Binder mutations against a metagenomic SET domain protein

The target is a SET domain-containing protein from metagenomes.

Target sequence: MSILVPQNIDDIICNSVYTKETENGHAVFANHDIKKGDLIERGLARIVPLDGHDCQYCFTWSEDRTKWALCSGYATFYNTSKNANTVMNRDFEKYTFEIYAKTDISKHTELTHTYRSLGWRKCFSELDKTL

Starting minibinder sequence: MELELVEVFEDDDNGAVLMEYRRRDGKEVVRVFRFTFIDEDTGERVVQTQRQTYRRDDEGRLKLVEYVYVKRPLPQ

Here is the predicted structure of the unmutated complex.
Amino acid sequence: MSILVPQNIDDIICNSVYTKETENGHAVFANHDIKKGDLIERGLARIVPLDGHDCQYCFTWSEDRTKWALCSGYATFYNTSKNANTVMNRDFEKYTFEIYAKTDISKHTELTHTYRSLGWRKCFSELDKTL
Amino acid sequence: MELELVEVFEDDDNGAVLMEYRRRDGKEVVRVFRFTFIDEDTGERVVQTQRQTYRRDDEGRLKLVEYVYVKRPLPQ
């Protein structure tokens, strides 16, 4: 039996960003000044059956990178960068994620991920050393 | 005002479809993700649908206003 489960939008924290259409699709921007370490977004993830290597909307959702998930909110709009200004913390068991600023970010600056290049673990501080 | 389909991404091997709709006046964007797969816990063929709705605020910025998730079995 299917259950329609509208998510309570108030349980998703996403007021620090907005998306804007560009010629190459959507991108995500800071809605106000953000300080290094600030929480940018908290949201929900749901397992999907895709091999996400070719799917720009999917995130790895296991330590061995064999499972993939689709995340709520703005996470699917972020462009990737080797010099990304955000990091994502994933809770594989609760199916939640949080996105934090790696640097100070001025209002209207584009937010980016290091998508698909690194593991998604508690070692986000180690990522700062390699980017 | 009606939403118009402006983009489709399909992955037939995985039963995945993303559809993006935009209202002609630019004030609303809706993304619908649909996935069809075998649920590992139940063994049933299921469809998962996620819908994310964004509306343009007074400053012209698209902001998330609704997120809906549904998973249901497909009939035989």

Every structure here, and every gain, loss or lack of change in binding, is a computed estimate and not a measurement.

Q: The starting binder is the first parent sequence. Its Q52 touches target S72 and hydrogen bonds to the G73 backbone, while its R61 lies against target Y18 and bonds to N31, near the like-charged K107. What do Q52S and R61T do together?

A: Predicted binding is reduced, and the binder cannot be placed reliably. The shorter side chains may fall short of their partners, though neither mutation can be blamed separately.

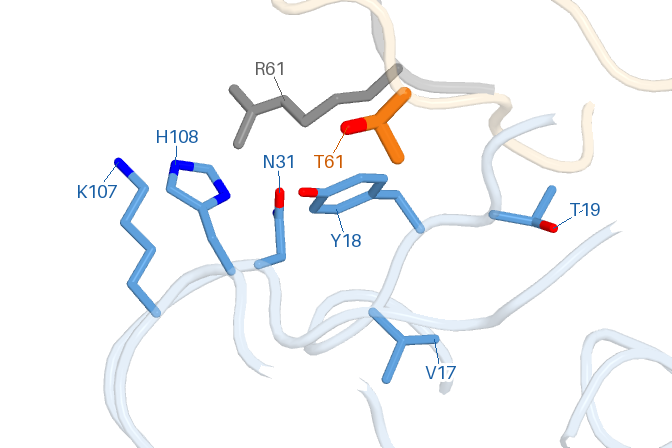
Binder R61T near target Y18, N31 and K107, with the old side chain gray, the new one orange and target residues blue. These views use one predicted model apiece and draw its polar contacts as dashes; only those that persist from model to model count as bonds in the text.

Q: Binder N14, on the second strand, rests against target L50. How does N14R fare?

A: It scores far below the parent sequence and yields no dependable complex. A long, charged side chain may be a poor neighbor for this leucine.

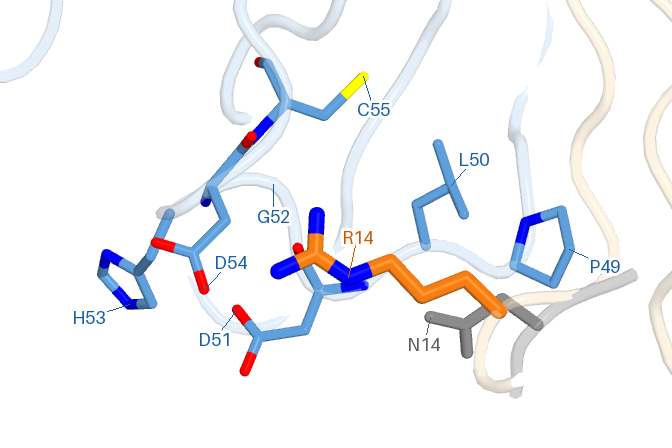
Binder N14R beside target P49, L50 and D51.

Q: Binder K71, on the fifth strand, has no lasting contact with the target. What follows from K71N?

A: Predicted binding is reduced and the binding position becomes uncertain. The contacts offer no explanation.

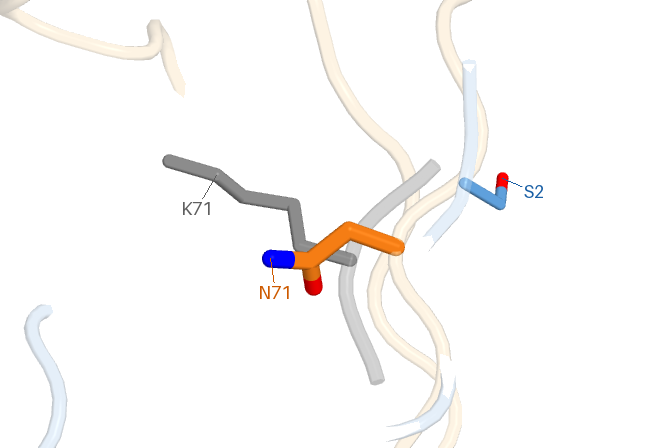
Binder K71N with target S2.

Q: Binder Q52, on the fourth strand, meets target S72 and the G73 backbone. What is the effect of Q52N?

A: Predicted binding is greatly improved, and this design becomes the parent sequence. N52 keeps the G73 hydrogen bond but leaves S72. Binder Y54 now packs against target G73, and binder K63 gains bonds to the target backbone at C14 and N15, although binder F35 loses target P49. An amide one carbon shorter probably lets neighboring residues settle closer.

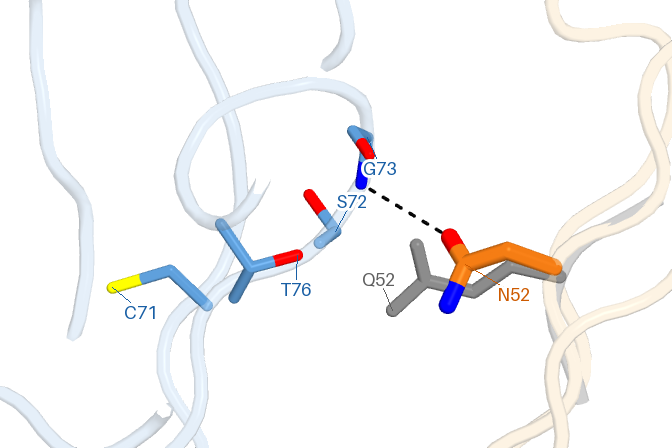
Binder Q52N near target S72, G73 and T76.

Q: Binder Y54 hydrogen bonds to the target's G73 backbone and lies against G73, Y74 and F77. What happens with Y54I?

A: The design falls far below the parent sequence, with no trustworthy placement. Isoleucine probably cannot replace a broad, flat ring against these two target aromatics.

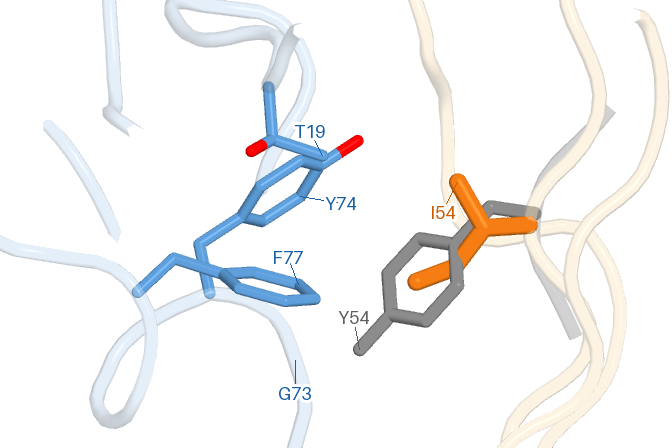
Binder Y54I among target G73, Y74 and F77.

Q: On the third strand, binder F37 covers target P49. How does F37I compare?

A: Predicted binding is sharply reduced, and no reliable complex emerges. Isoleucine is still hydrophobic, so its shape, branched next to the backbone, may be the difficulty.

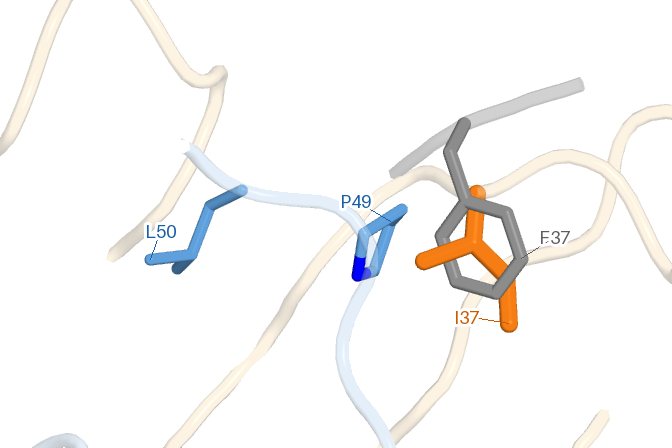
Binder F37I beside target P49 and L50.

Q: Binder V68, on the fifth strand, only grazes target V5. What does V68T do?

A: It scores below the parent sequence. T68 holds no stable contact, and binder K63 loses its bonds to the target backbone at C14, N15 and V17. The added hydroxyl may unsettle the strand that both residues share.

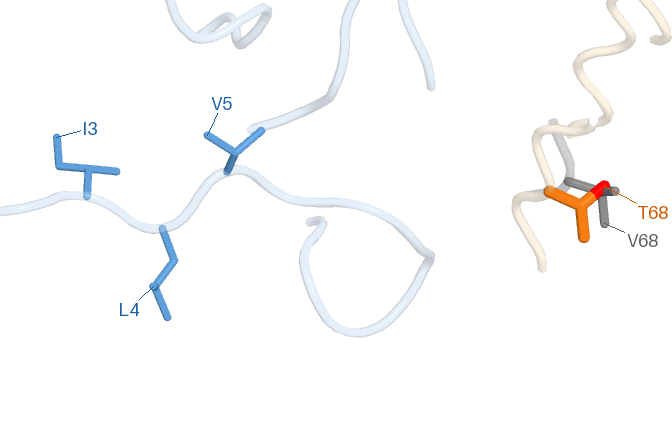
Binder V68T near target I3, L4 and V5.

Q: Binder F33 packs against target Y57 and L70, and binder F35 against target V48, L50 and L70. What comes of F33L with F35Y?

A: Predicted binding is reduced. L33 keeps only L70, while Y35 trades L70 for P49. New contacts from binder E7 to target Y57 and binder F9 to target C55 do not compensate. Two phenylalanines likely cover this hydrophobic patch better, but the mutations are not tested apart.

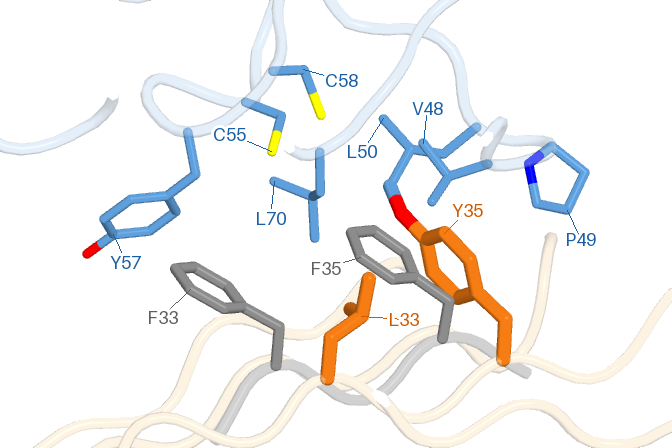
Binder F33L and F35Y near target V48, L50, Y57 and L70.

Q: Binder Q50 lies against target R46 and L70, and binder R56 forms a salt bridge with target E21. How do Q50M and R56Y fare?

A: Together they score far below the parent sequence. M50 keeps both neighbors, but Y56 has no lasting partner, and binder Y67 loses its hydrogen bond to target R46. The missing salt bridge is a plausible cost, though methionine may contribute too.

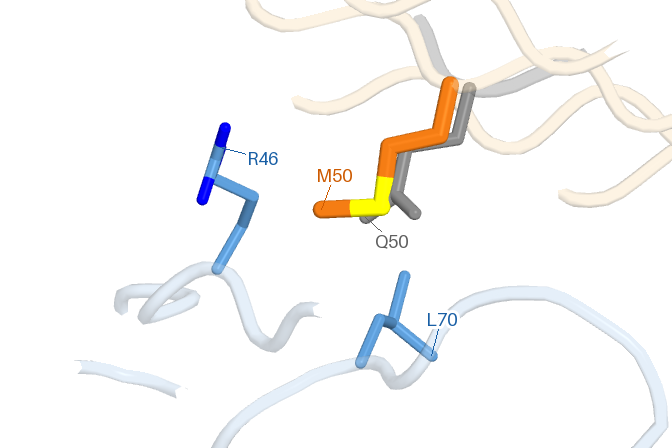
Binder Q50M with target R46 and L70.

Q: Binder Y54 sits against target G73, Y74 and F77, while binder G60 just brushes target K20. What is expected from Y54K plus G60K?

A: Predicted binding is greatly reduced, and the binder docks differently. K54 only skims target C55, and K60 finds no stable partner. Losing the ring probably matters, but so might replacing a flexible glycine with a positive charge near a target lysine.

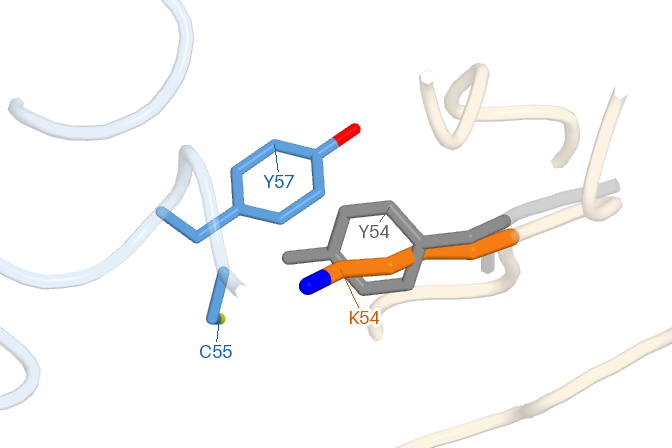
Binder Y54K with target C55 and Y57.

Q: Binder F37 touches target P49, and binder N52 bonds to the target's G73 backbone. What do F37L and N52S do?

A: This design scores below the parent sequence. L37 still reaches P49, but S52 has no lasting contact, and binder Q48 loses its bond to the target's I47 backbone. Serine is probably too short for G73, although the leucine's share is unknown.

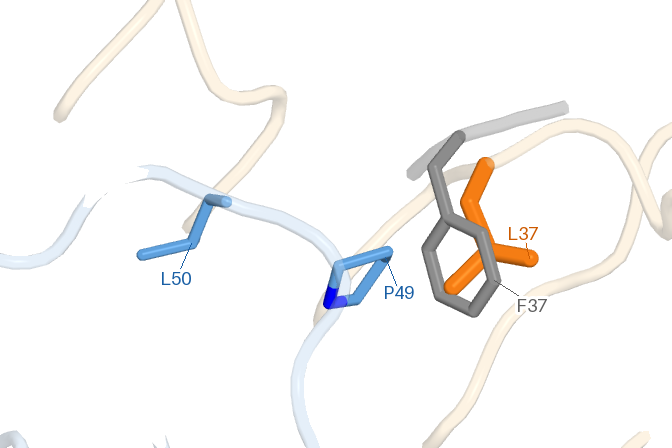
Binder F37L beside target P49 and L50.

Q: Binder K63 lies against target Y18 and bonds to the backbone of C14, N15 and V17. Binder L64 packs against target C14, G73 and Y74. What follows from K63L with L64Y?

A: Predicted binding is strongly reduced. L63 keeps Y18 but has no amino group to bond with those backbone sites. Y64 retains the leucine's contacts, while binder E20 loses its bond to target H26. Both the missing lysine and the bulkier ring could be responsible.

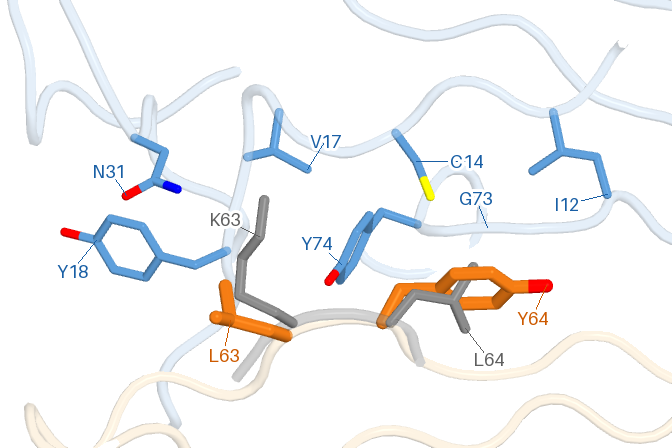
Binder K63L and L64Y near target C14, V17, Y18 and Y74.

Q: Binder F37 rests on target P49. How does F37R compare?

A: Predicted binding is essentially unchanged, and the parent sequence is kept. R37 merely grazes target I47. Binder F33 and F35 lose some packing, while binder E7, F9 and D11 gain contacts with target Y57, C55 and L50, respectively. These shifts may cancel out. The P49 contact thus seems dispensable, so its loss alone would not explain F37I.

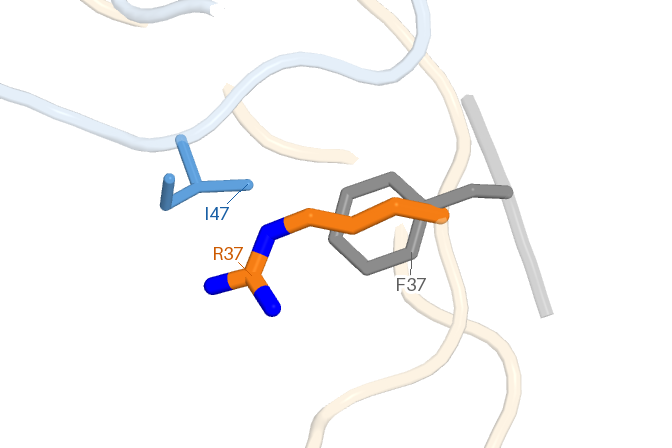
Binder F37R with target I47.

Q: Binder Q50 touches target R46 and L70, and binder L64 nestles among target C14, G73 and Y74. What happens with Q50M and L64R?

A: The pair scores far below the parent sequence, leaving no credible docking position. Arginine may be ill suited to the largely nonpolar site around L64. However, both designs containing Q50M do badly, so the cause is unresolved.

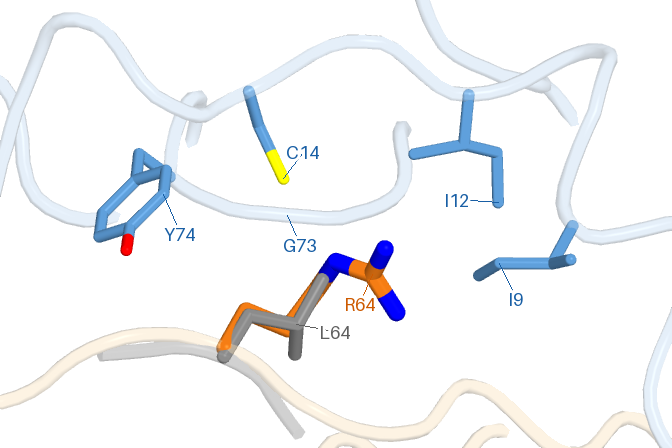
Binder L64R among target I9, I12, C14 and Y74.

Q: Binder F9, on the first strand, packs against target Y57. What does F9V do?

A: Predicted binding is reduced. V9 hardly reaches Y57, suggesting that valine is too small to replace the contact between two rings.

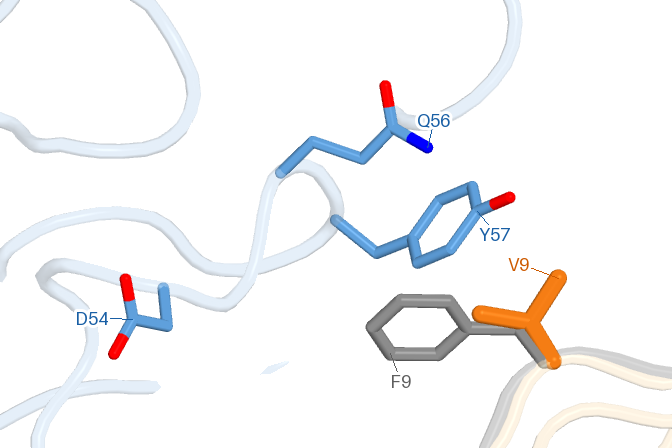
Binder F9V near target D54, Q56 and Y57.

Q: Binder R61 touches target Y18 and bonds to N31, close to K107, while binder V70 has no stable contact. How do R61Y and V70L fare?

A: They score below the parent sequence. Y61 packs against target Y18 and H108 but lacks the N31 bond, and L70 brushes target P6. That bond may be worth more than relief from charge repulsion, though the effect of V70L is not isolated.

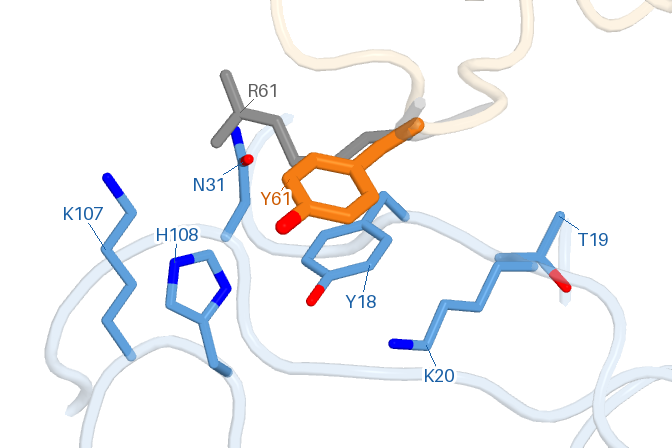
Binder R61Y near target Y18, N31, K107 and H108.

Q: Binder A16, on the second strand, has no lasting target contact. Binder Y54 bonds to the target's G73 backbone and packs against G73, Y74 and F77. What comes of A16T with Y54F?

A: Predicted binding is improved, making this the new parent sequence. F54 gives up G73 but keeps Y74 and F77 and adds target T19, while T16 still has no steady partner. Binder F9, D11 and F35 gain packing against target C55, L50 and P49, respectively, although binder K63 loses its bond to target C14. The ring at 54 appears to matter more than its hydroxyl. Threonine, which favors strands, could also help, so neither mutation earns sole credit.

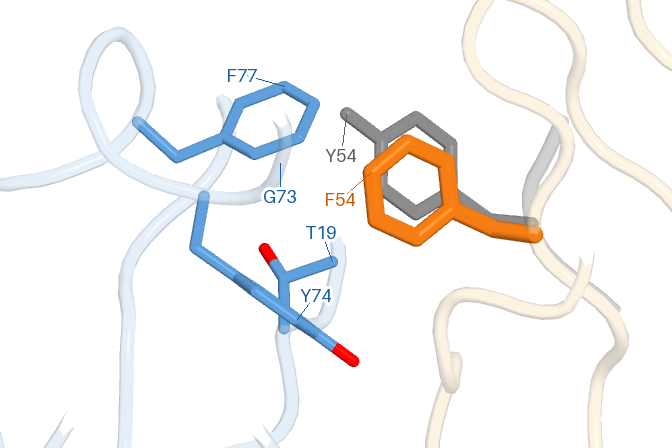
Binder Y54F among target T19, G73, Y74 and F77.

Q: Binder L62 packs against target T19, and their backbones share a hydrogen bond. What is the effect of L62W?

A: Predicted binding is greatly reduced. W62 keeps both interactions and adds a backbone bond to target Y74, but binder E20 loses its bond to target H26. The large ring may crowd this area.

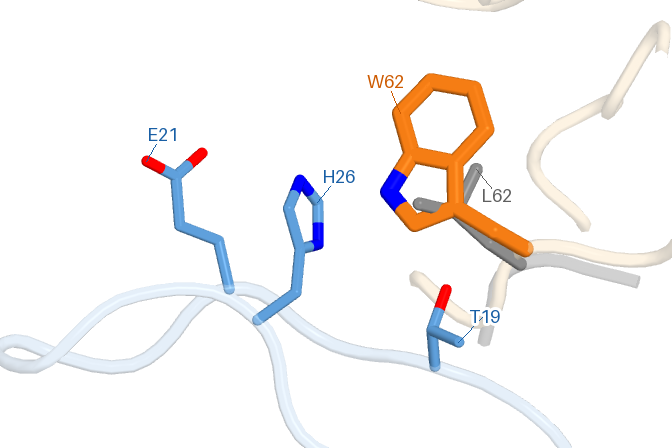
Binder L62W near target T19, E21 and H26.

Q: Binder N14 still rests against target L50. What does N14R do in the current parent sequence?

A: It scores below the parent sequence, as it did earlier. This time R14 is modelled against L50, so the contacts do not account for the decline.

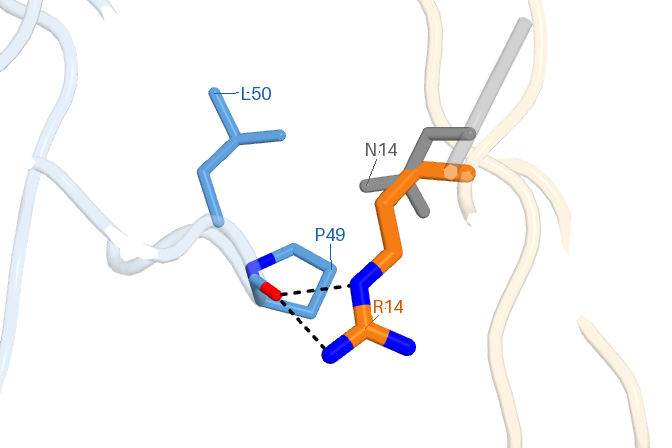
Binder N14R beside target P49 and L50.

The best design carries A16T, Q52N and Y54F. It scores far above the starting binder, and its interface is predicted with confidence.

Final sequence: MELELVEVFEDDDNGTVLMEYRRRDGKEVVRVFRFTFIDEDTGERVVQTQRNTFRRDDEGRLKLVEYVYVKRPLPQ

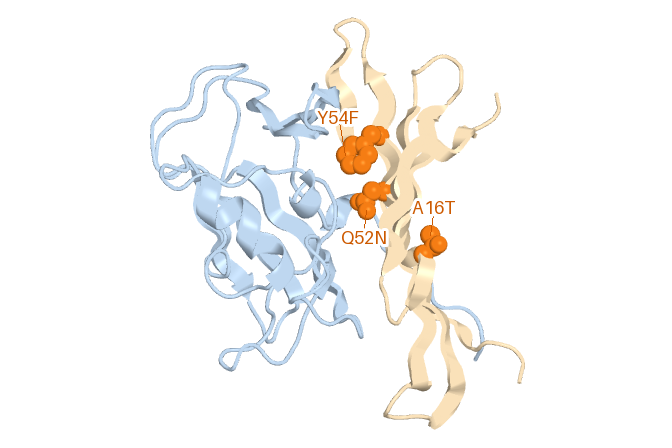
The final complex, with the target pale blue, the binder pale orange and side chains that differ from the start as orange spheres.

Against this target, the predictions favor a short amide at binder position 52, bonded to the target's G73 backbone, and an aromatic ring at 54 against target Y74 and F77. Asparagine at 52 is the only improvement traced to a single mutation. Phenylalanines at binder 9, 33 and 35 cover the largely hydrophobic surface formed by target V48, P49, L50, C55, Y57 and L70.

On the binder's fifth strand, the predictions favor keeping leucine at 62 against target T19 and valine at 68. Mutations made in pairs give weaker support for binder R61 bonding to target N31, K63 reaching the target backbone at N15 and V17, and L64 filling the site by target C14 and Y74. The same caution applies to binder Q50 beside target R46 and to the salt bridge from binder R56 to target E21.

Binder changes to avoid, by these estimates, include a nonaromatic residue at 54, serine at 52, valine at 9, arginine at 14, tryptophan at 62, asparagine at 71 and isoleucine at 37, a position that nevertheless tolerates arginine.